Researcher: The target is the DUF6877 domain-containing protein from Bacillales, and the binder is an 82-residue minibinder.
Target sequence: MTTLEELKEIAGKLPTVFLKDINVRLTDWFSTGGKEEDNYVKQQLRFAKNCLKWCEENDDKICD
Starting binder sequence: SEEEEKEAIIEEKISILSRNIRKMTEVIRKAIEAAAEAAEEGEEEEEEEELAQSLAETGRQLELMLAFAVAIVAKLIKRLLQ

The two are predicted to dock like this:
Amino acid sequence: MTTLEELKEIAGKLPTVFLKDINVRLTDWFSTGGKEEDNYVKQQLRFAKNCLKWCEENDDKICD
Amino acid sequence: SEEEEKEAIIEEKISILSRNIRKMTEVIRKAIEAAAEAAEEGEEEEEEEELAQSLAETGRQLELMLAFAVAIVAKLIKRLLQ
Repeated sequence: MTTLEELKEIAGKLPTVFLKDINVRLTDWFSTGGKEEDNYVKQQLRFAKNCLKWCEENDDKICD
Repeated sequence: SEEEEKEAIIEEKISILSRNIRKMTEVIRKAIEAAAEAAEEGEEEEEEEELAQSLAETGRQLELMLAFAVAIVAKLIKRLLQ
């Protein structure tokens, strides 16, 4: 799967506090001419995966 | 009060969605401007392929931004139905 495809899939799983941050970062990146294969986008995917892992380990502390 | 908290949450999410729509509009506008410039210049075959690649990338970027917006809306609706 591509980085963008993975991000789209994980978007449905994240609490809104993380969705908001990642959405702002990616939207600003692309609106300034950033590319989907840039390392910044891969860093956002890694951050999203870490957030999801944290949510699963902490269960309900930051639900929504 | 509980009603005031719900209103604040809704306003925050609307603000986020409004920001997303504004940024998506800018991405779309830039893509249209690039296509219009390519058409005026009477592009070579290689330039046409690069433009198609760029438009496809723009489309994928918009799909991602929309996916995040939809996810935020879905969570807002879920909270209101509780």
The structures and outcomes here are all computed, not measured: the binding effects are plausible, but nothing beyond prediction supports them.

Researcher: Take the variant with Arg19 to His, Leu64 to Phe and Ala67 to Thr. Is it better, worse or the same as the starting design for binding the target?

Modeller: Far better, by prediction, so it becomes the baseline. Residue 19 is on the binder's helix 1, where Arg pairs with the target's Asp28; His instead hydrogen-bonds to the target's Thr27. On helix 2, Leu64 touches Leu7, Lys8 and Phe30 of the target, and Phe64 adds Leu4 and Leu26. Thr67 stays against the target's Lys8, as Ala did. The larger Phe probably covers more of a greasy surface, but the three substitutions come together, so none can take the credit.

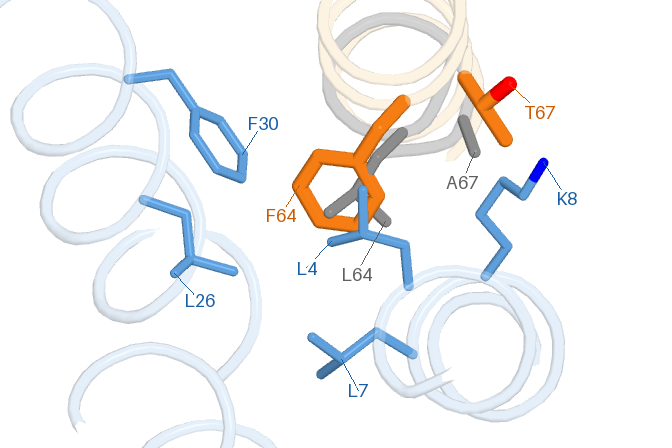
Leu64 to Phe and Ala67 to Thr on the binder, with the old side chains gray, the new ones orange, and target residues Leu4, Leu7, Lys8, Leu26 and Phe30 blue. These views use one predicted model apiece and draw its polar contacts as dashes; the text counts only contacts that most of the models share.

Researcher: Compared with that baseline, does Ile16 to Val improve binding?

Modeller: No, predicted binding declines, and by a large margin, so the baseline stays. Ile16, on helix 1, rests on the target's Lys20. With Val the model finds no dependable docked arrangement, so there are no new contacts to read. Val is one carbon smaller, which may leave this spot underfilled, though that is only an inference.

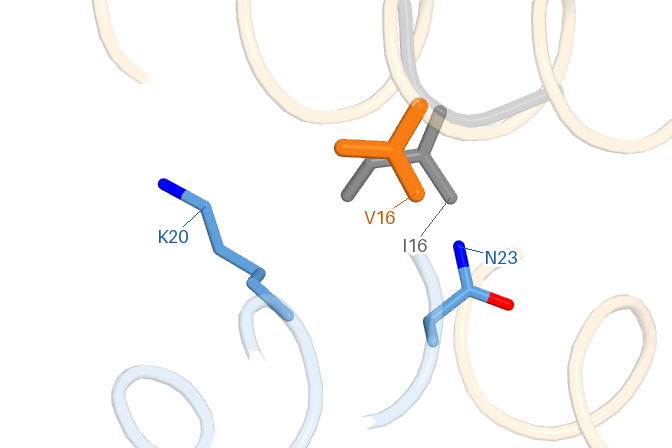
Ile16 to Val on the binder, laid onto the earlier design's pose, near target residues Lys20 and Asn23.

Researcher: If Glu12 to Ala, Glu26 to Ile and Arg60 to Leu were made together, would binding suffer?

Modeller: Yes, it is predicted to suffer badly, and the baseline is kept. On helix 1, Glu12 forms a salt bridge with the target's Lys20, and Glu26 hydrogen-bonds to the target's Ser31. On helix 2, Arg60 pairs with the target's Glu36. All three replacements are uncharged and cannot make those polar contacts, a likely reason for the drop. The docked pose is lost, so the damage can't be divided among them.

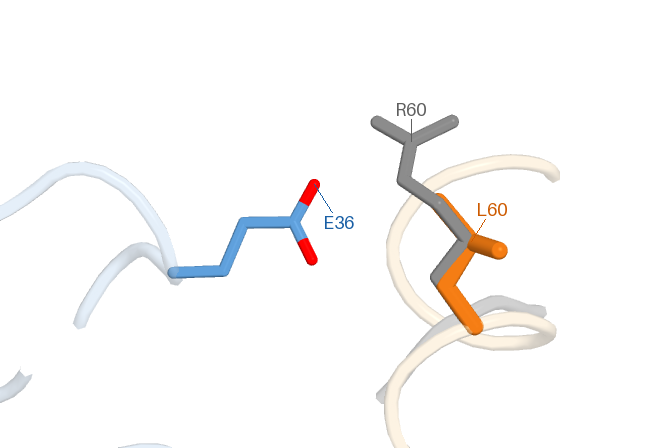
Arg60 to Leu on the binder, beside the target's Glu36.

Researcher: Were the binder to carry Phe68 to Leu, how would it fare against the baseline?

Modeller: Likely much worse, according to the predictions, so the substitution is dropped. Phe68 sits on helix 2 and meets Leu7, Ala11, Leu19, Ile22 and Asn23 of the target. Leu is also hydrophobic, but it is smaller and has no ring, so it probably fills this mostly greasy site less well. No trustworthy pose emerges to show what Leu would touch.

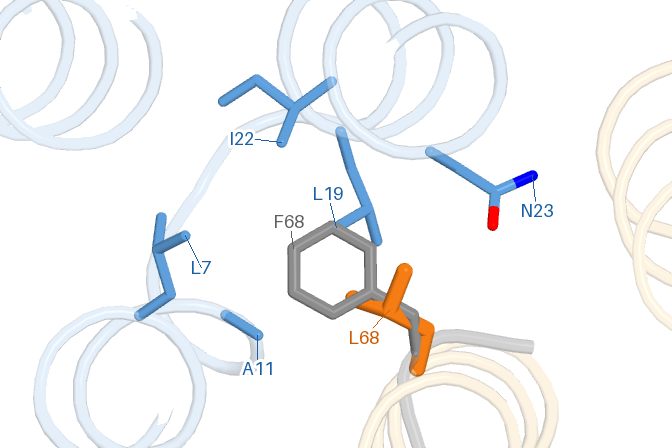
Phe68 to Leu on the binder, with target residues Leu7, Ala11, Leu19, Ile22 and Asn23.

Researcher: Does the combination of Asn20 to Trp, Lys23 to His and Phe64 to Trp sacrifice binding strength?

Modeller: Yes, a large loss of strength is predicted, and the baseline stands. On helix 1, Asn20 hydrogen-bonds to the target's Asn23, while Lys23 forms a salt bridge with the target's Asp28. On helix 2, Phe64 covers Leu4, Leu7, Lys8, Leu26 and Phe30 of the target. Two bulky Trp side chains may be hard to accommodate, but the model settles on no clear pose, and which substitution does the harm stays open.

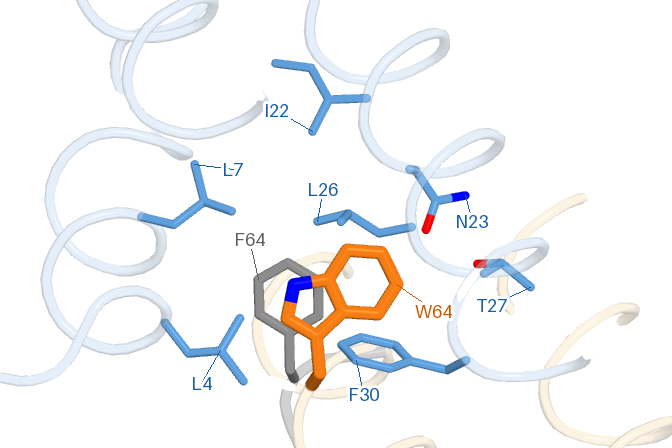
Phe64 to Trp on the binder, with target residues Leu4, Leu7, Ile22, Asn23, Leu26, Thr27 and Phe30.

Researcher: Is the Gln61 to Ile variant better, worse or the same as the baseline?

Modeller: Better, by prediction, and it becomes the new baseline. Residue 61 is on helix 2, against the target's Phe30. Gln also hydrogen-bonds to the backbone of the target's Gly34. Ile gives up that bond but keeps the contact with Phe30. A hydrophobic side chain probably suits an aromatic neighbour better than a polar one does.

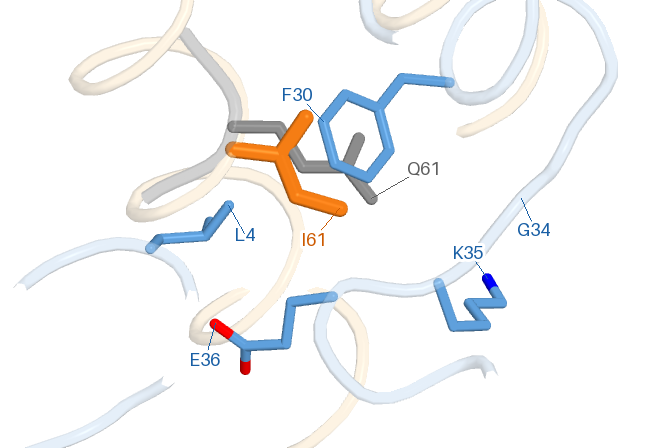
Gln61 to Ile on the binder, with target residues Leu4, Phe30, Gly34, Lys35 and Glu36.

Researcher: Measured against this new baseline, does Lys13 to Met improve binding?

Modeller: Yes, binding is predicted to improve, and Met13 is carried forward. The contacts don't explain why. Residue 13 is on helix 1, and neither Lys nor Met holds a steady contact with the target. The one recorded gain is elsewhere: the binder's Lys75 now also packs against the target's Gly12.

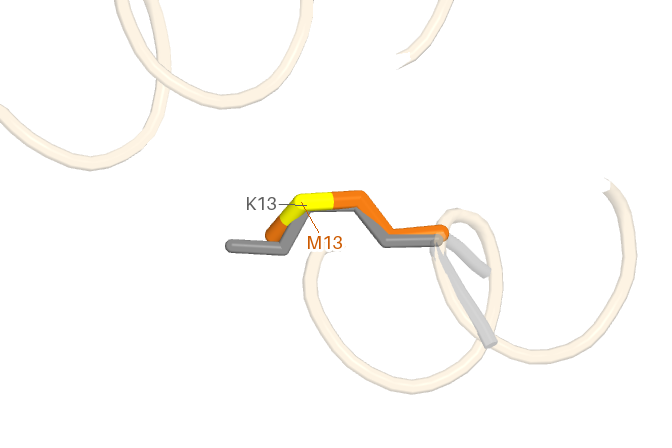
Lys13 to Met on the binder, where no target residue is close enough to be drawn.

Researcher: If His19 to Asn were made, would binding suffer?

Modeller: No, it is expected to hold steady; the baseline is unchanged. His19, on helix 1, hydrogen-bonds to the target's Thr27, and Asn19 has no lasting contact. The binder's Lys23 gains a hydrogen bond to that same Thr27, which may make up for the loss.

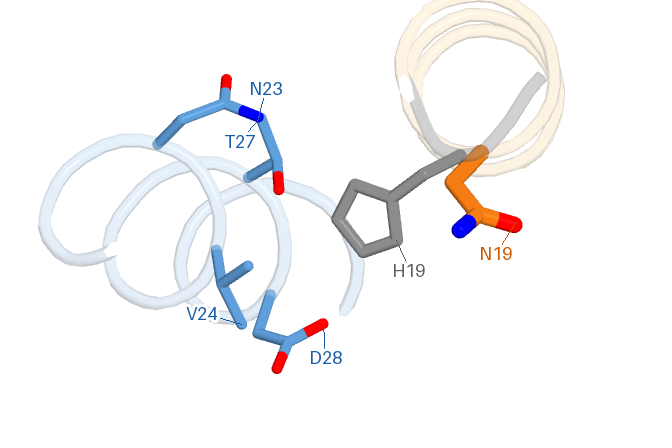
His19 to Asn on the binder, with target residues Asn23, Val24, Thr27 and Asp28.

Researcher: Were Glu12 to Gly made alone, how would the binder compare with the baseline?

Modeller: Likely on a par, the predictions say, so the baseline remains. Glu12, near the start of helix 1, loses its salt bridge with the target's Lys20, and Gly puts nothing in its place. That charge pair therefore seems to add little by itself, perhaps because it lies at an exposed edge.

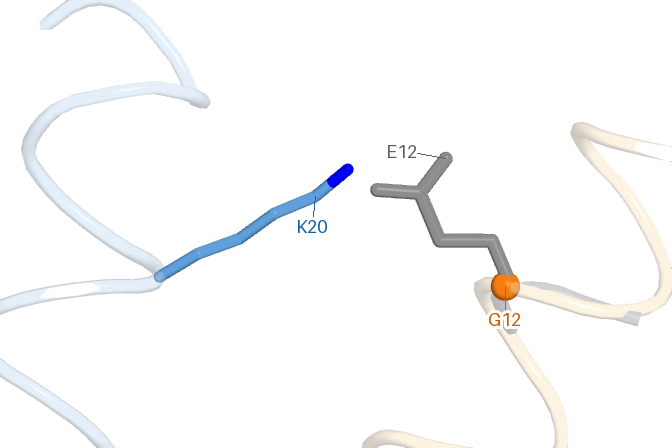
Glu12 to Gly on the binder, beside the target's Lys20.

Researcher: Does combining Asn20 to Glu, Glu26 to Asp and Arg60 to Tyr cost binding strength?

Modeller: Yes, some strength is predicted to be lost, and the variant is set aside. On helix 1, Glu20 still hydrogen-bonds to the target's Asn23, and Asp26 still touches the target's Ser31. On helix 2, Tyr60 swaps Arg's salt bridge with the target's Glu36 for a hydrogen bond to Thr2 and contact with Leu4 and Glu36. The binder's Glu57 also loses its contacts with the target's Lys35 and Glu36. Losing Arg's positive charge beside Glu36 may matter, but the trio can't be separated.

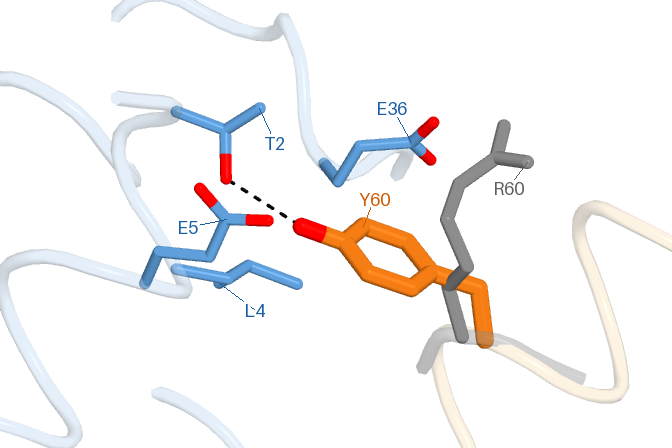
Arg60 to Tyr on the binder, with target residues Thr2, Leu4, Glu5 and Glu36.

Researcher: With Ile61 to Gln, Phe64 to Leu and Thr67 to Glu together, is binding better, worse or the same?

Modeller: The same, as far as the predictions can tell, and the baseline stays. All three lie on helix 2. Gln61 regains the hydrogen bond to the backbone of the target's Gly34, Leu64 gives up the target's Leu4 and Leu26, and Glu67 remains against the target's Lys8. Glu's negative charge near that Lys may offset losses at the other two positions, but this variant can't show it.

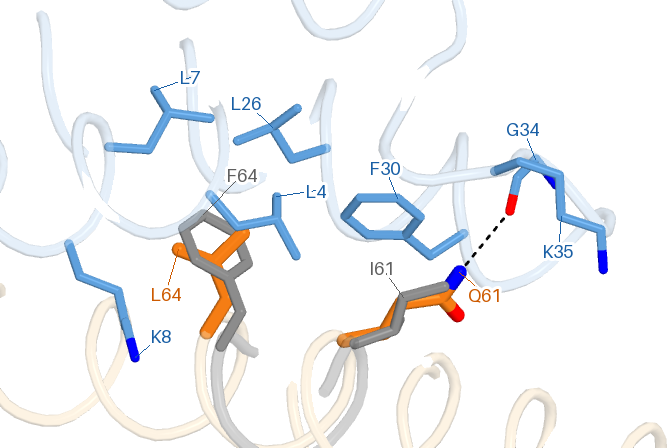
Ile61 to Gln and Phe64 to Leu on the binder, with target residues Leu4, Leu7, Lys8, Leu26, Phe30, Gly34 and Lys35.

Researcher: Set beside the baseline, does Glu63 to Pro improve binding?

Modeller: No, binding is predicted to decline, so Glu63 is retained. It sits on helix 2 and forms a salt bridge with the target's Lys8. Pro has no charge to offer and makes no steady contact. Pro also tends to disrupt helices, so the lost charge pair may not be the whole cause.

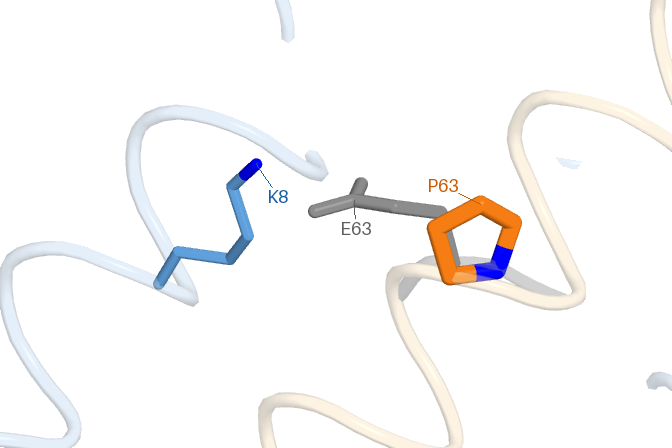
Glu63 to Pro on the binder, beside the target's Lys8.

Researcher: Would binding suffer if Lys75 to Phe were made?

Modeller: No, it is predicted to stay level, and the baseline is kept. Lys75, toward the end of helix 2, hydrogen-bonds to the backbone of the target's Gly12 and Leu14 and packs on Gly12, Thr16 and Leu19. Phe75 keeps only the contact with Thr16. The contacts alone don't show why so much can go at no predicted cost.

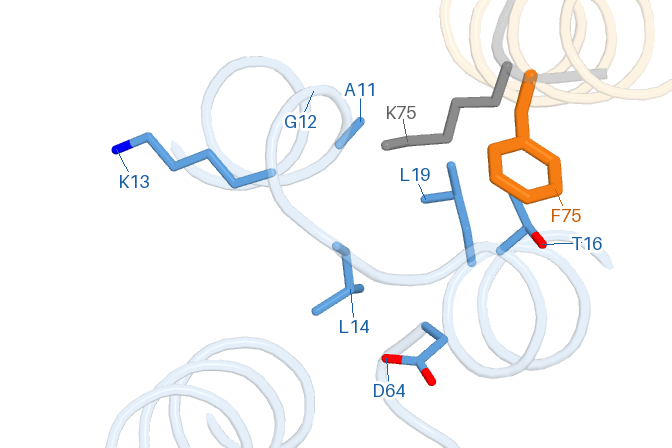
Lys75 to Phe on the binder, with target residues Ala11, Gly12, Lys13, Leu14, Thr16, Leu19 and Asp64.

Researcher: Were the binder to carry Glu12 to Asp, Lys23 to Arg and Phe68 to Tyr, how would it fare?

Modeller: Likely level with the baseline, which is retained; that is the computed outcome. On helix 1, Asp12 keeps the salt bridge with the target's Lys20, and Arg23 keeps the one with the target's Asp28. On helix 2, Tyr68 still covers Ala11, Leu19, Ile22 and Asn23, and adds contact with Leu7 and a hydrogen bond to its backbone. Each replacement resembles the original in charge or aromaticity, which probably explains the steady result.

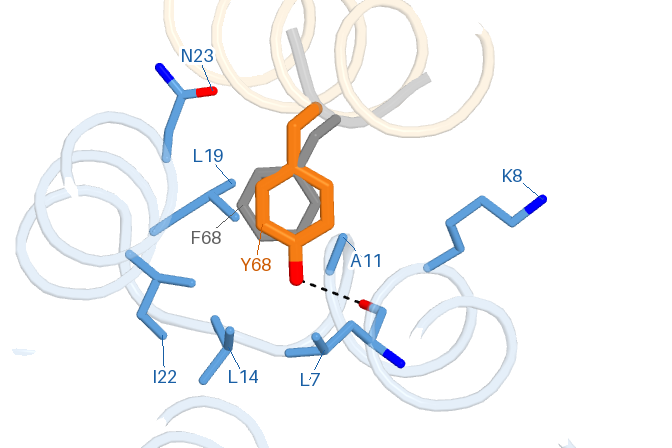
Phe68 to Tyr on the binder, with target residues Leu7, Lys8, Ala11, Leu14, Leu19, Ile22 and Asn23.

Researcher: Does the set of Ile16 to Val, Phe64 to Tyr and Met65 to Lys sacrifice strength?

Modeller: Yes, a great deal of it, by prediction, and the baseline stands. Val16, on helix 1, has no steady contact with the target. On helix 2, Tyr64 loses the target's Leu7, and Lys65 trades packing on Thr27 and Phe30 for a hydrogen bond to Thr27. Ile16 to Val was predicted to be very damaging alone, so it may account for much of this; the share of the other two is unknown.

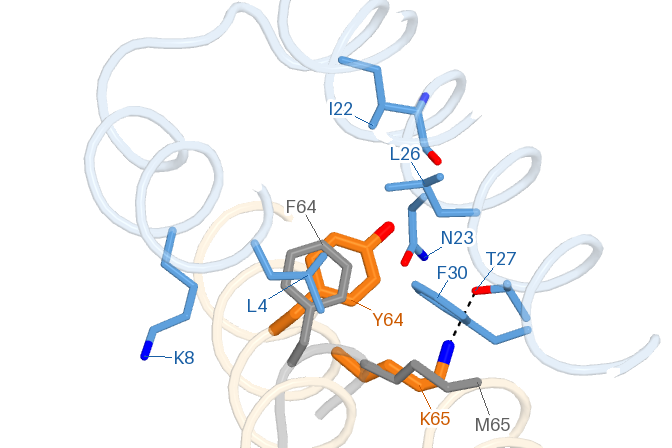
Phe64 to Tyr and Met65 to Lys on the binder, with target residues Leu4, Lys8, Ile22, Asn23, Leu26, Thr27 and Phe30.

Researcher: Is the Ile72 to Val variant better, worse or the same as the baseline?

Modeller: About the same, the predictions suggest, so Ile72 stays. On helix 2, both side chains pack against Leu19, Lys20 and Asn23 of the target. Val is slightly smaller but equally hydrophobic, which likely suffices here.

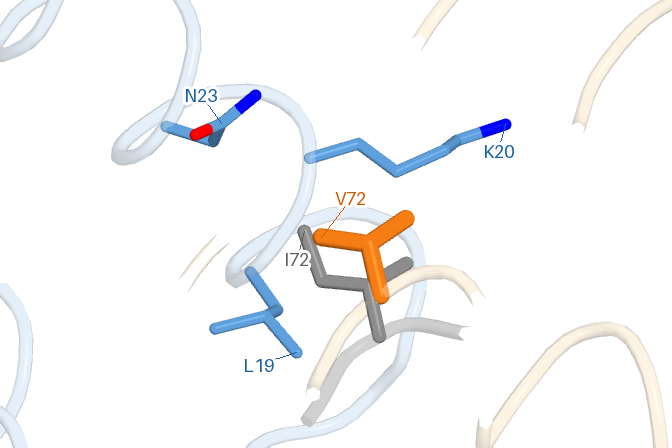
Ile72 to Val on the binder, with target residues Leu19, Lys20 and Asn23.

Researcher: And does Ile16 to Leu improve on the baseline?

Modeller: No, predicted binding is on a par, and the baseline holds. On helix 1, Leu16 leaves the target's Lys20 and only grazes Asn23. Leu matches Ile in size where Val does not, so bulk may matter more at this position than any particular contact.

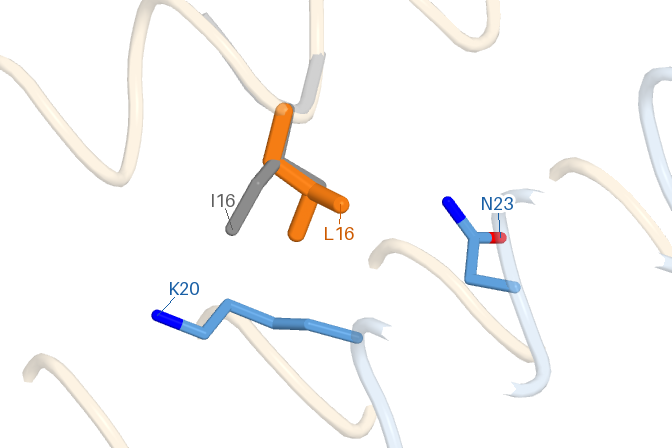
Ile16 to Leu on the binder, with target residues Lys20 and Asn23.

Researcher: If Ala71 to Gln were made, would binding suffer?

Modeller: No, it is predicted to hold steady, with no change of baseline. Ala71, on helix 2, lightly touches the target's Ala11. Gln71 packs there more fully and hydrogen-bonds to the backbone of the target's Lys8, yet these added contacts bring no predicted gain. The contacts don't say why.

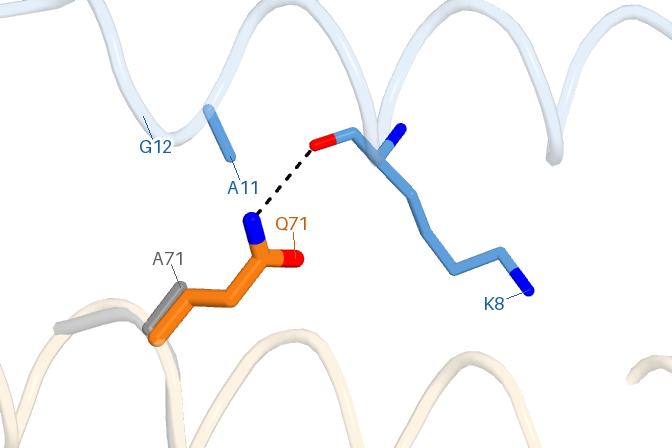
Ala71 to Gln on the binder, with target residues Lys8, Ala11 and Gly12.

Researcher: Which design is best overall?

Modeller: The baseline set by Lys13 to Met. It carries His19, Phe64, Thr67, Ile61 and Met13, and is predicted to bind far better than the starting design.
Final binder sequence: SEEEEKEAIIEEMISILSHNIRKMTEVIRKAIEAAAEAAEEGEEEEEEEELAQSLAETGRILEFMLTFAVAIVAKLIKRLLQ

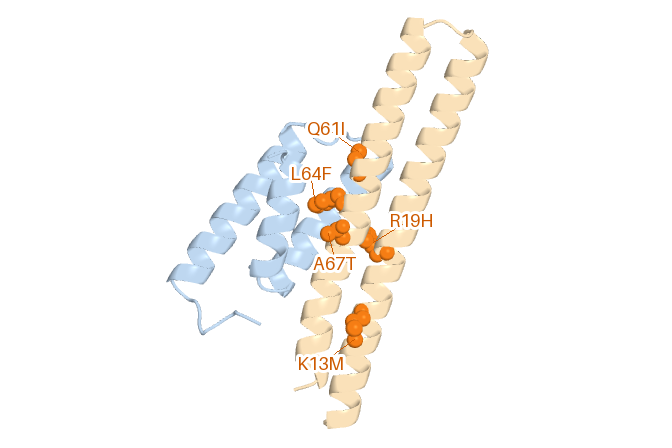
The whole final complex, with the target pale blue, the binder pale orange, and the side chains that differ from the start shown as orange spheres.

Researcher: What does this target want from a binder?

Modeller: The predictions favor a hydrophobic face on helix 2, set against the target's Leu4, Leu7, Ala11, Leu19, Ile22, Leu26 and Phe30. Position 68 wants an aromatic: Phe works, Tyr is tolerated in company, and Leu alone is strongly disfavored. Position 61 favors Ile over Gln when tested alone. Phe at 64 belongs to the best design, but its own contribution is unproven, since Leu held level in a combination; Trp and Tyr appeared only in sets that did poorly. Position 72 accepts Ile or Val.

On helix 1, position 16 wants the bulk of Ile or Leu, not Val.

Around the greasy centre, charges should oppose the target's: Glu63 facing Lys8, Lys or Arg at 23 facing Asp28, and Arg60 facing Glu36. The evidence for 23 and 60 comes only from combinations. Glu12 looks dispensable, as do the contacts made by His19 and Lys75. Met13 helps for reasons the contacts don't reveal.

What to avoid is Pro at 63, a smaller side chain at 16 or 68, and, more tentatively, stripping several charged residues at once.